The target was a ParB/Sulfiredoxin domain-containing protein from Chryseobacterium: MKKTSSIFKKNPEKHDYPAAKDYLELIYDEQKTAGIIKKLTEATTIYKKCKDVFRASELPLLPRENKYVQEDLQKIKKEIKISPILLVRGNNKLIIADGYHRMCASYHLNEDLELPCRLV

The starting binder was a nanobody (VHH) of 121 residues: QVQLQESGGGLVQAGGSLRLSCTYSGQGFEDRIMGWFRQAPGKERETVATIYVSINHKQYADAVKGRFTISRDNAKDTVYLEMNSLKPEDTAVYYCASLYTPSSSGSSLNWGQGTQVTVSS

In silico complex, binder last:
């Protein structure tokens, strides 16, 4: 049975922030997105249950057969740690700015798994 | 390289209908989040509808629920926005966008150039 600390890195990687920026630019303009990214880089890591993040985001669970969910599951099987989840408070729902596939992979392992997150 | 081509905009009377099309050129259409966005003069761009192509999962802005339908045609790498019961308030430039987020190192966001929709009263 794998624990959060054996699955996840403590801190996001540099490349996670450009991915979050691309997603957030679907919702916000460049100036607001840049501000949100800065806050995410400065936030502390907190922990949320995988199933709670899914419910708050209203996003569907992707199947195990999804190419990128499989890549994350393979990383976990090979004991290669994956990055924390980047979250942003939206008007009516939680926005997963980066880490949706990692969340899906984690859910398939254990829906109650604690996810390291940065939330702003 | 990803390219998006929008079509189907125009002038229509209130209560009328239009169908917008967005043709995606590039690899991996099925792995994309596709969407329609709009911007009226002097206003911020807003989300209209999005679709996770792989699972046909659709989301709509409250202002368009029940009137607009997003759909996909995987054979043509195309998404559509069927707009019914159009109101003058729907007047805007409509943009297609494509987001690829497989992992943080491979993400990309691409925008179309927009198509004008004008709804006269």
């Amino acid at each position: 049975m794998k624990k959060t600390s054996s699955i996840f890195k403590k801190n996001p990687e540099k490349h996670d922030y450009p991915a979050a920026k691309d997603y957030l630019e679907l919702i916000y303009d460049e100036q607001k997105t840049a501000g949100i990214i800065k806050k995410l880089t400065e936030a502390t890591t907190i922990y949320k249950k995988c199933k709670d993040v899914f419910r708050a985001s209203e996003l569907p669970l992707l199947p195990r057969e999804n190419k990128y969910v499989q890549e994350d599951l393979q990383k976990i099987k090979k004991e290669i740690k994956i990055s924390p989840i980047l979250l942003v408070r939206g008007n009516n729902k939680l926005i997963i700015a980066d880490g949706y596939h990692r969340m899906c992979a984690s859910y398939h392992l254990n829906e109650d798994l604690e996810l390291p997150c940065r939330l702003v | 390289q990803v390219q998006l081509q929008e079509s189907g905009g125009g002038l229509v009377q209130a209560g009328g209908s239009l169908r917008l099309s967005c043709t995606y050129s590039g690899q991996g259409f099925e792995d994309r989040i596709m969407g329609w966005f709009r911007q009226a003069p002097g206003k911020e761009r807003e989300t209209v509808a999005t679709i996770y192509v792989s699972i046909n999962h659709k989301q709509y802005a409250d202002a368009v629920k029940g009137r607009f339908t997003i759909s996909r045609d995987n054979a043509k790498d195309t998404v559509y926005l069927e707009m019914n019961s159009l109101k003058p308030e729907d007047t805007a430039v409509y943009y297609c966008a494509s987001l690829y987020t497989p992992s943080s190192s491979g993400s990309s966001l691409n925008w179309g150039q927009g198509t004008q929709v004008t709804v006269s009263s």

The site was largely helical. The target helix carrying A19, D22, Y23, E25 and L26 met binder L99, S107 and L109 from CDR3, along with framework residues F37 and W111. Target Y68 met binder D31, Y100 and P102, while CDR2 reached a target loop containing L59, P60 and L62. Target Y100 and H101 also took part, and should not be confused with binder positions 100 and 101. Numbering ran sequentially along each chain, not by an antibody scheme.

Every structure and binding outcome here came from computation, and nothing was measured. Each design was made from the baseline, meaning the best design so far, and compared with it.

The first design carried S107Y in CDR3, and predicted affinity fell. The serine had rested against target A19 and formed a hydrogen bond with target D22. The mutant could not be placed reliably, so its contacts were unknown. A tyrosine ring may have been too bulky for a spot so close to the helix.

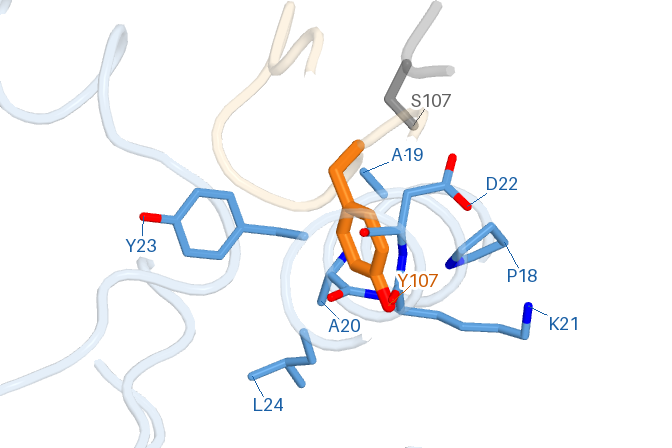
S107Y, overlaid on the earlier design's pose, is shown near target A19 and D22, with the old side chain gray, the new one orange and target residues blue. Here and below, any dashes link polar atoms that lie close in one sampled model; the text counts only contacts that most of the models share.

With L99N, also in CDR3, the nanobody was expected to be a much weaker binder. The leucine had lain against target D22, Y23 and L26, and no dependable pose emerged for the mutant. A polar amide was probably a poor substitute for hydrocarbon beside a tyrosine ring and another leucine.

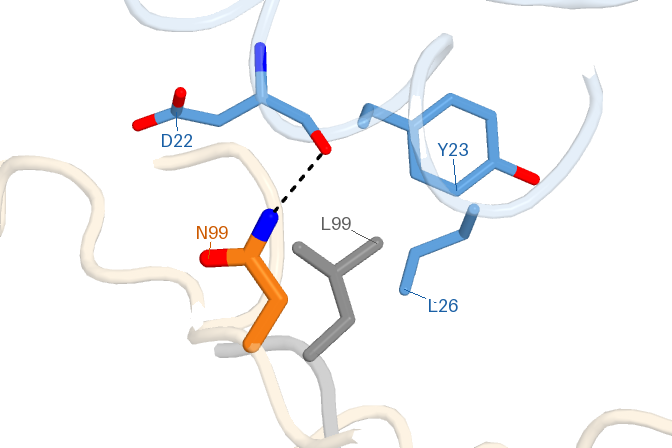
L99N is shown with target D22, Y23 and L26.

L99F, at the same position, was expected to reduce affinity. Again the model could not settle how the mutant sat against target D22, Y23 and L26. The penalty was smaller than for asparagine, but nonpolar character alone seemed insufficient: a broad, flat ring may not have fitted where a branched chain had.

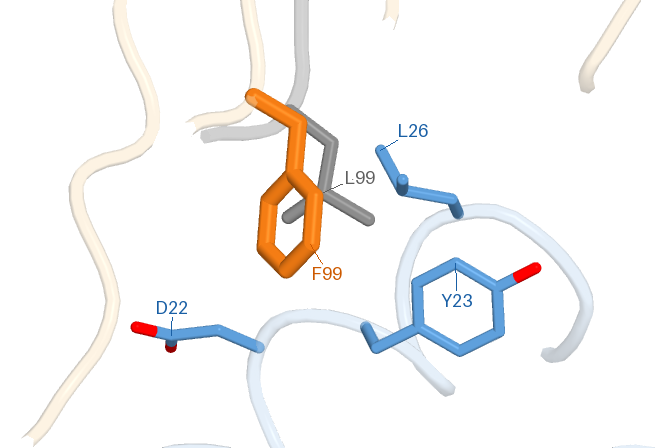
L99F is shown beside target D22, Y23 and L26.

Predicted affinity also fell with A97M, at the base of CDR3. The alanine had only grazed target L26, and the mutant's placement was uncertain. A marginal contact need not mean spare room, and the longer methionine may have crowded its surroundings.

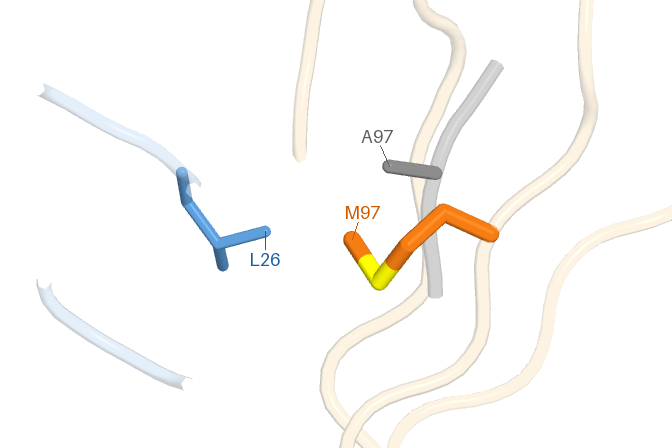
A97M is shown with target L26.

The CDR3 mutation T101Y was expected to enhance affinity. The threonine had formed a hydrogen bond to target H101 through its backbone, whereas the tyrosine lay against both target Y100 and H101. Covering those two rings with a larger side chain was probably worth more than the backbone bond. This design became the baseline.

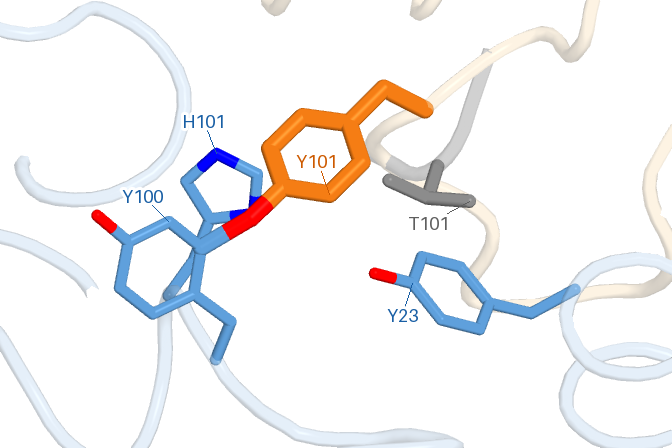
T101Y is shown among target Y23, Y100 and H101.

On that baseline, I55S in CDR2 was expected to hurt. The isoleucine had covered target P60 and L62, but the serine only brushed L62. Binder H57 gained a contact with target L59, which apparently did not make up for removing hydrocarbon from this nonpolar stretch of loop.

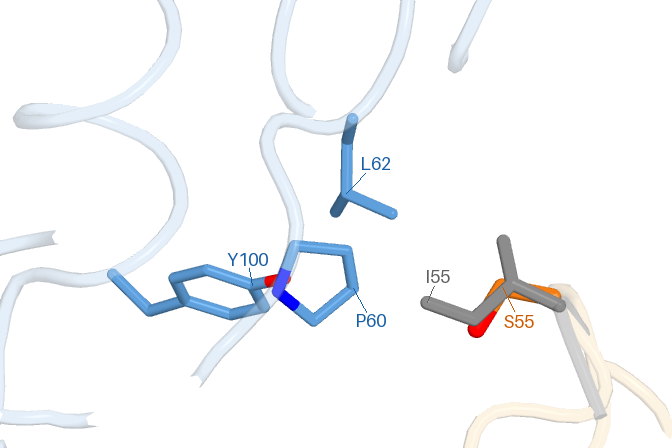
I55S is shown with target P60, L62 and Y100.

Y52P, also in CDR2, made predicted affinity fall sharply. The tyrosine had formed a hydrogen bond with target Y23 and leaned on target L59 and Y100, and the mutant gave no trustworthy pose. Proline offered neither an aromatic ring nor a hydroxyl, and its constrained backbone may also have distorted the loop.

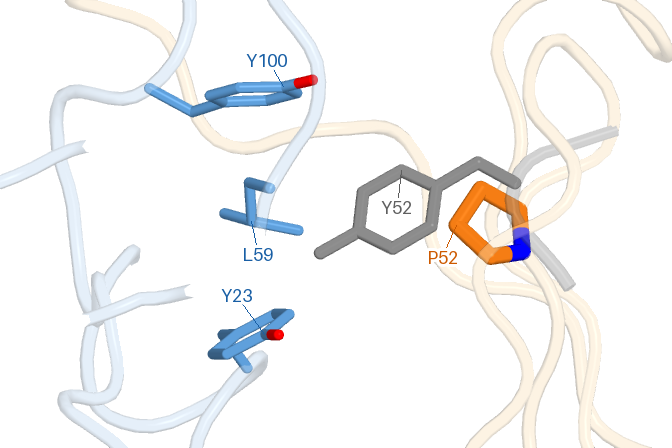
Y52P is shown near target Y23, L59 and Y100.

The design carrying L99M was expected to be a much weaker binder. Leucine's contacts with target D22, Y23 and L26 once more gave way to an unresolved pose. Methionine is nonpolar and close to leucine in size, but unbranched and more flexible. Together with asparagine and phenylalanine, it suggested that this position depended on leucine's particular shape.

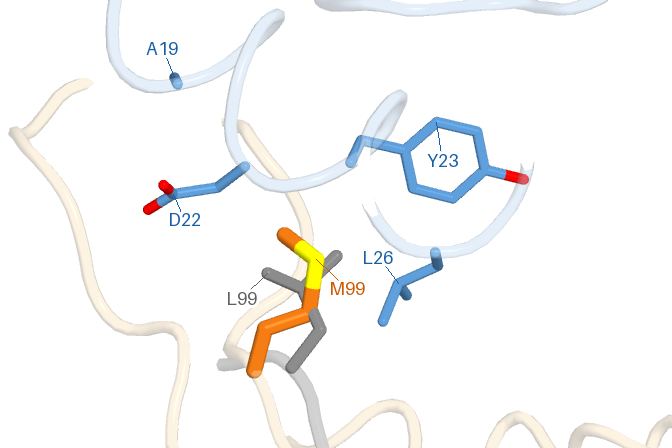
L99M is shown with target A19, D22, Y23 and L26.

S107R was expected to reduce affinity. The serine had sat against target D22, while the arginine hardly reached it and formed no salt bridge despite the opposite charge. The backbone of binder S108 gained a hydrogen bond to target D22, and binder L109 lost its contact with target E25. The long side chain may have disturbed how this part of CDR3 lay along the helix.

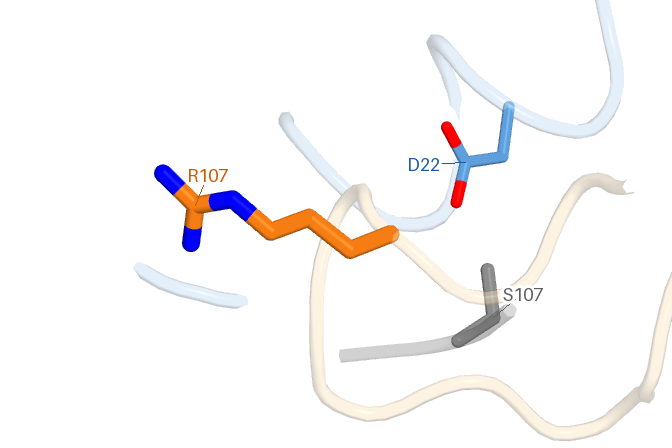
S107R is shown beside target D22, with the old binder overlaid on the new pose.

Predicted affinity rose with Y100H in the binder's CDR3. The tyrosine had formed a hydrogen bond with target Y68, which the histidine scarcely touched, so the local contacts did not explain the result. Elsewhere, binder I33 gained contact with target L26, and target H101 gained a hydrogen bond from binder Y52 and a contact with binder P102. Binder Y52 and L109 lost contact with target L59 and D22, respectively. The smaller ring may have let the loops settle more favorably. The baseline now carried both T101Y and Y100H.

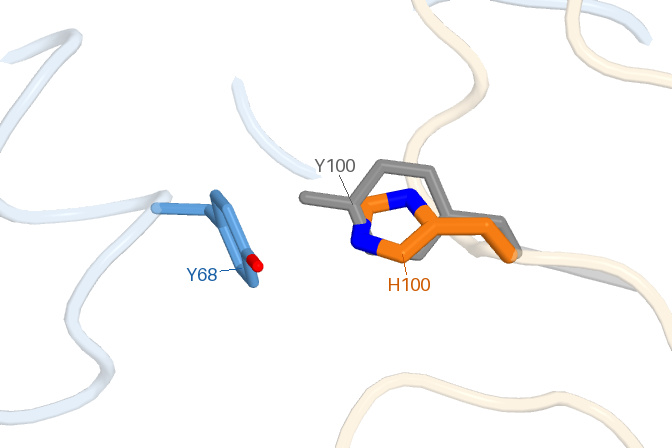
Y100H is shown with target Y68.

P102V, one residue past the new tyrosine in CDR3, was expected to hurt badly. The proline had touched target Y68 and H101, and the valine kept only Y68. Binder Y52 and Y101 also lost their hold on target H101, and binder I33 left target L26, although binder Y52 and L109 regained target L59 and D22. Proline's rigidity had probably held the loop in a shape that served its neighbors too.

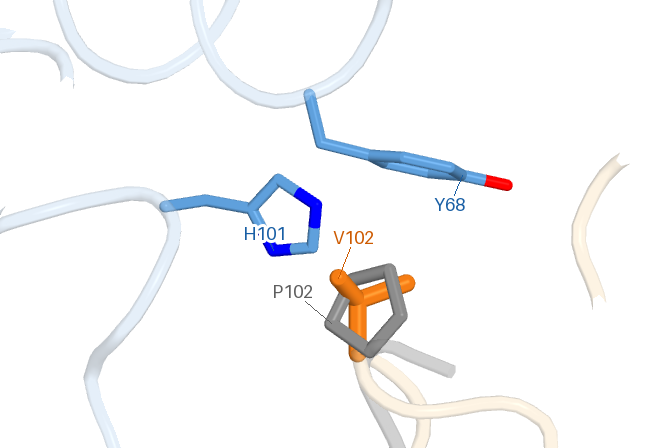
P102V is shown with target Y68 and H101.

With Y101G, predicted affinity fell steeply. In this baseline the tyrosine had nestled against target Y23, Y100 and H101, whereas glycine made only a glancing contact with H101, and the pose shifted. Binder Y52 and P102 lost target H101, and binder I33 lost target L26, while binder L109 and W111 picked up target D22 and L26, respectively. Removing the side chain probably left a gap among the target's rings and loosened CDR3.

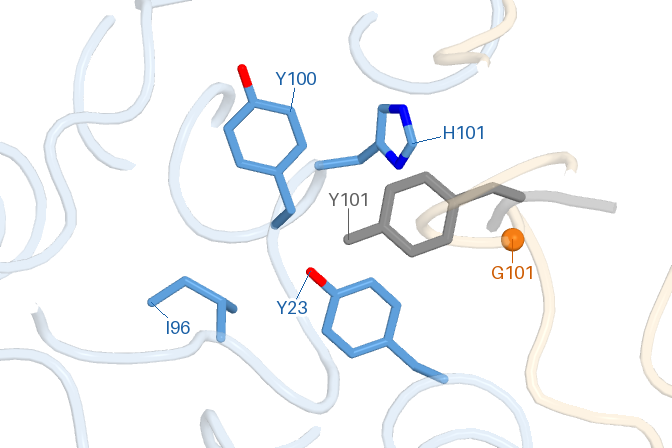
Y101G is shown among target Y23, I96, Y100 and H101.

S107R was tried again, now alongside Y100H, and predicted affinity stayed about the same. Both serine and arginine only skimmed target D22. Binder Y52 exchanged its hydrogen bond to target H101 for one to target Y23 and touched target L59, and binder H57 bonded to the backbone of target E58. Binder I33 and T47 lost their links to target L26. The serine's contact had already become marginal, so there may have been less to lose than before. The mutation was not kept.

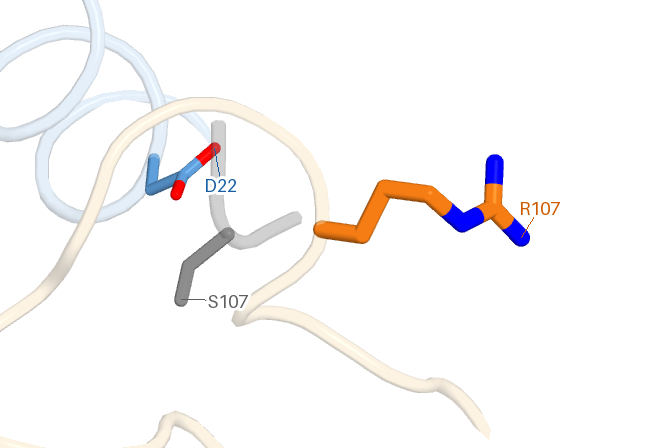
S107R is shown next to target D22.

H57R in CDR2 was expected neither to help nor to hurt. The histidine had rested on target P60. The arginine instead lay along target E58 and L59 and formed a hydrogen bond to the backbone of target S57, but it also brought its positive charge near target K93, and binder I55 lost target L62. These gains and costs plausibly cancelled, and the baseline stood.

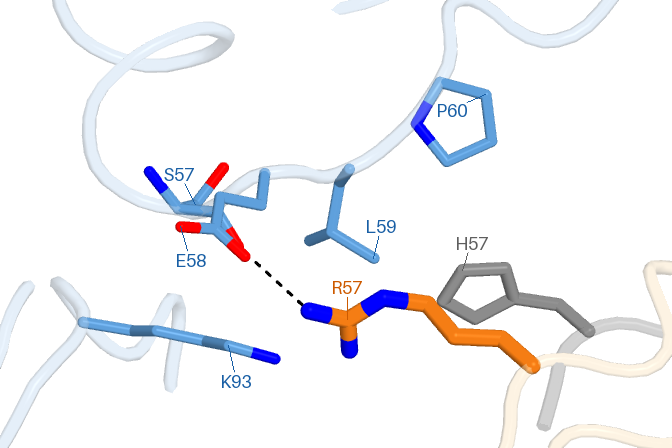
H57R is shown with target S57, E58, L59, P60 and K93.

The CDR1 mutation I33Y was expected to reduce affinity greatly. Isoleucine and tyrosine both lay against target Y23 and L26, so the contacts offered no explanation. The larger ring may have fitted poorly or buried its hydroxyl without a partner.

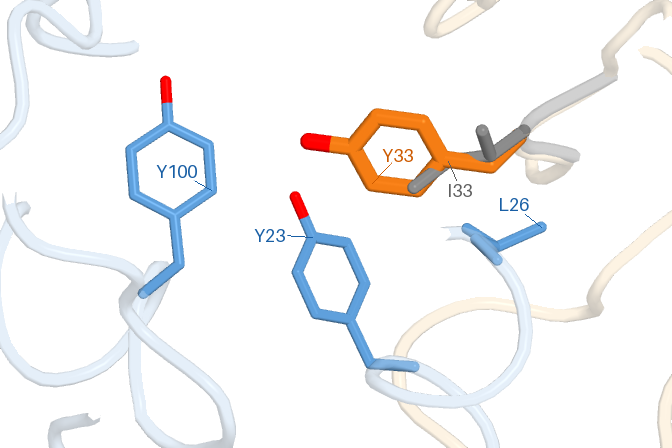
I33Y is shown near target Y23, L26 and Y100.

Y101I left predicted affinity essentially unchanged. The isoleucine kept contact with target Y100 and H101 but not Y23. Binder Y52 traded its hydrogen bond to target H101 for contact with target L59, and target L26 gained binder W111 while losing binder I33 and T47. Set beside threonine and glycine, this suggested that position 101 needed nonpolar bulk, though not necessarily a ring. The baseline kept its tyrosine.

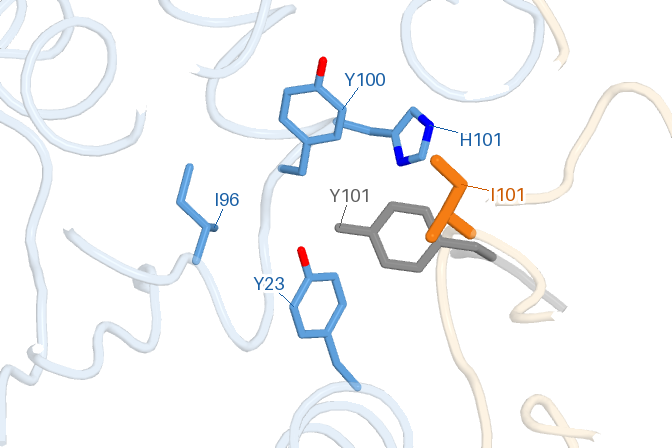
Y101I is shown among target Y23, I96, Y100 and H101.

The best design overall carried Y100H and T101Y. It was expected to be a much stronger binder than the starting nanobody, although its interface was modelled with only moderate confidence.

Its sequence was: QVQLQESGGGLVQAGGSLRLSCTYSGQGFEDRIMGWFRQAPGKERETVATIYVSINHKQYADAVKGRFTISRDNAKDTVYLEMNSLKPEDTAVYYCASLHYPSSSGSSLNWGQGTQVTVSS

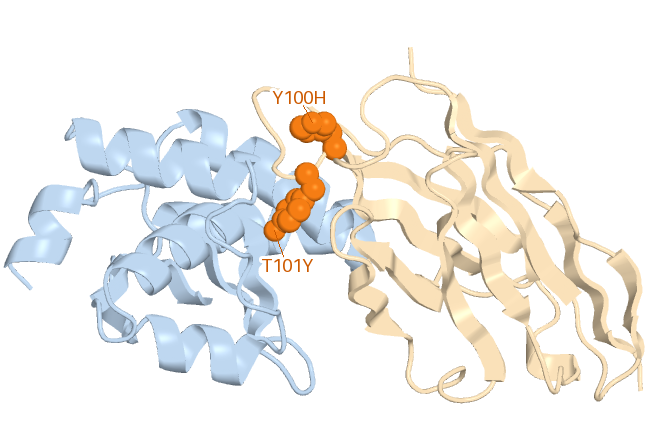
The whole final complex is shown with the target pale blue, the binder pale orange and the side chains from Y100H and T101Y as orange spheres.

The predictions favored a binder that covered target Y23, L26, Y100 and H101 with closely fitting, largely nonpolar side chains. In CDR3, that meant leucine at 99, a bulky residue such as tyrosine or isoleucine at 101, and proline at 102, with histidine preferred to tyrosine at 100. In the other loops, they favored isoleucine at 33, tyrosine at 52 against target Y100 and H101, and a nonpolar residue such as isoleucine at 55 beside target L62. The final model also had polar links from binder D31 to target K67 and Y68, binder Q59 to target K93 and binder S103 to target D22, though no mutation tested them.

The predictions disfavored enlarging binder positions 33 and 97, removing bulk from 52, 55 or 101, and replacing L99 or P102, even with residues of similar size. Arginine was tolerated at 57 but brought no predicted gain, and large residues at 107 were at best neutral, so serine remained the safer choice there.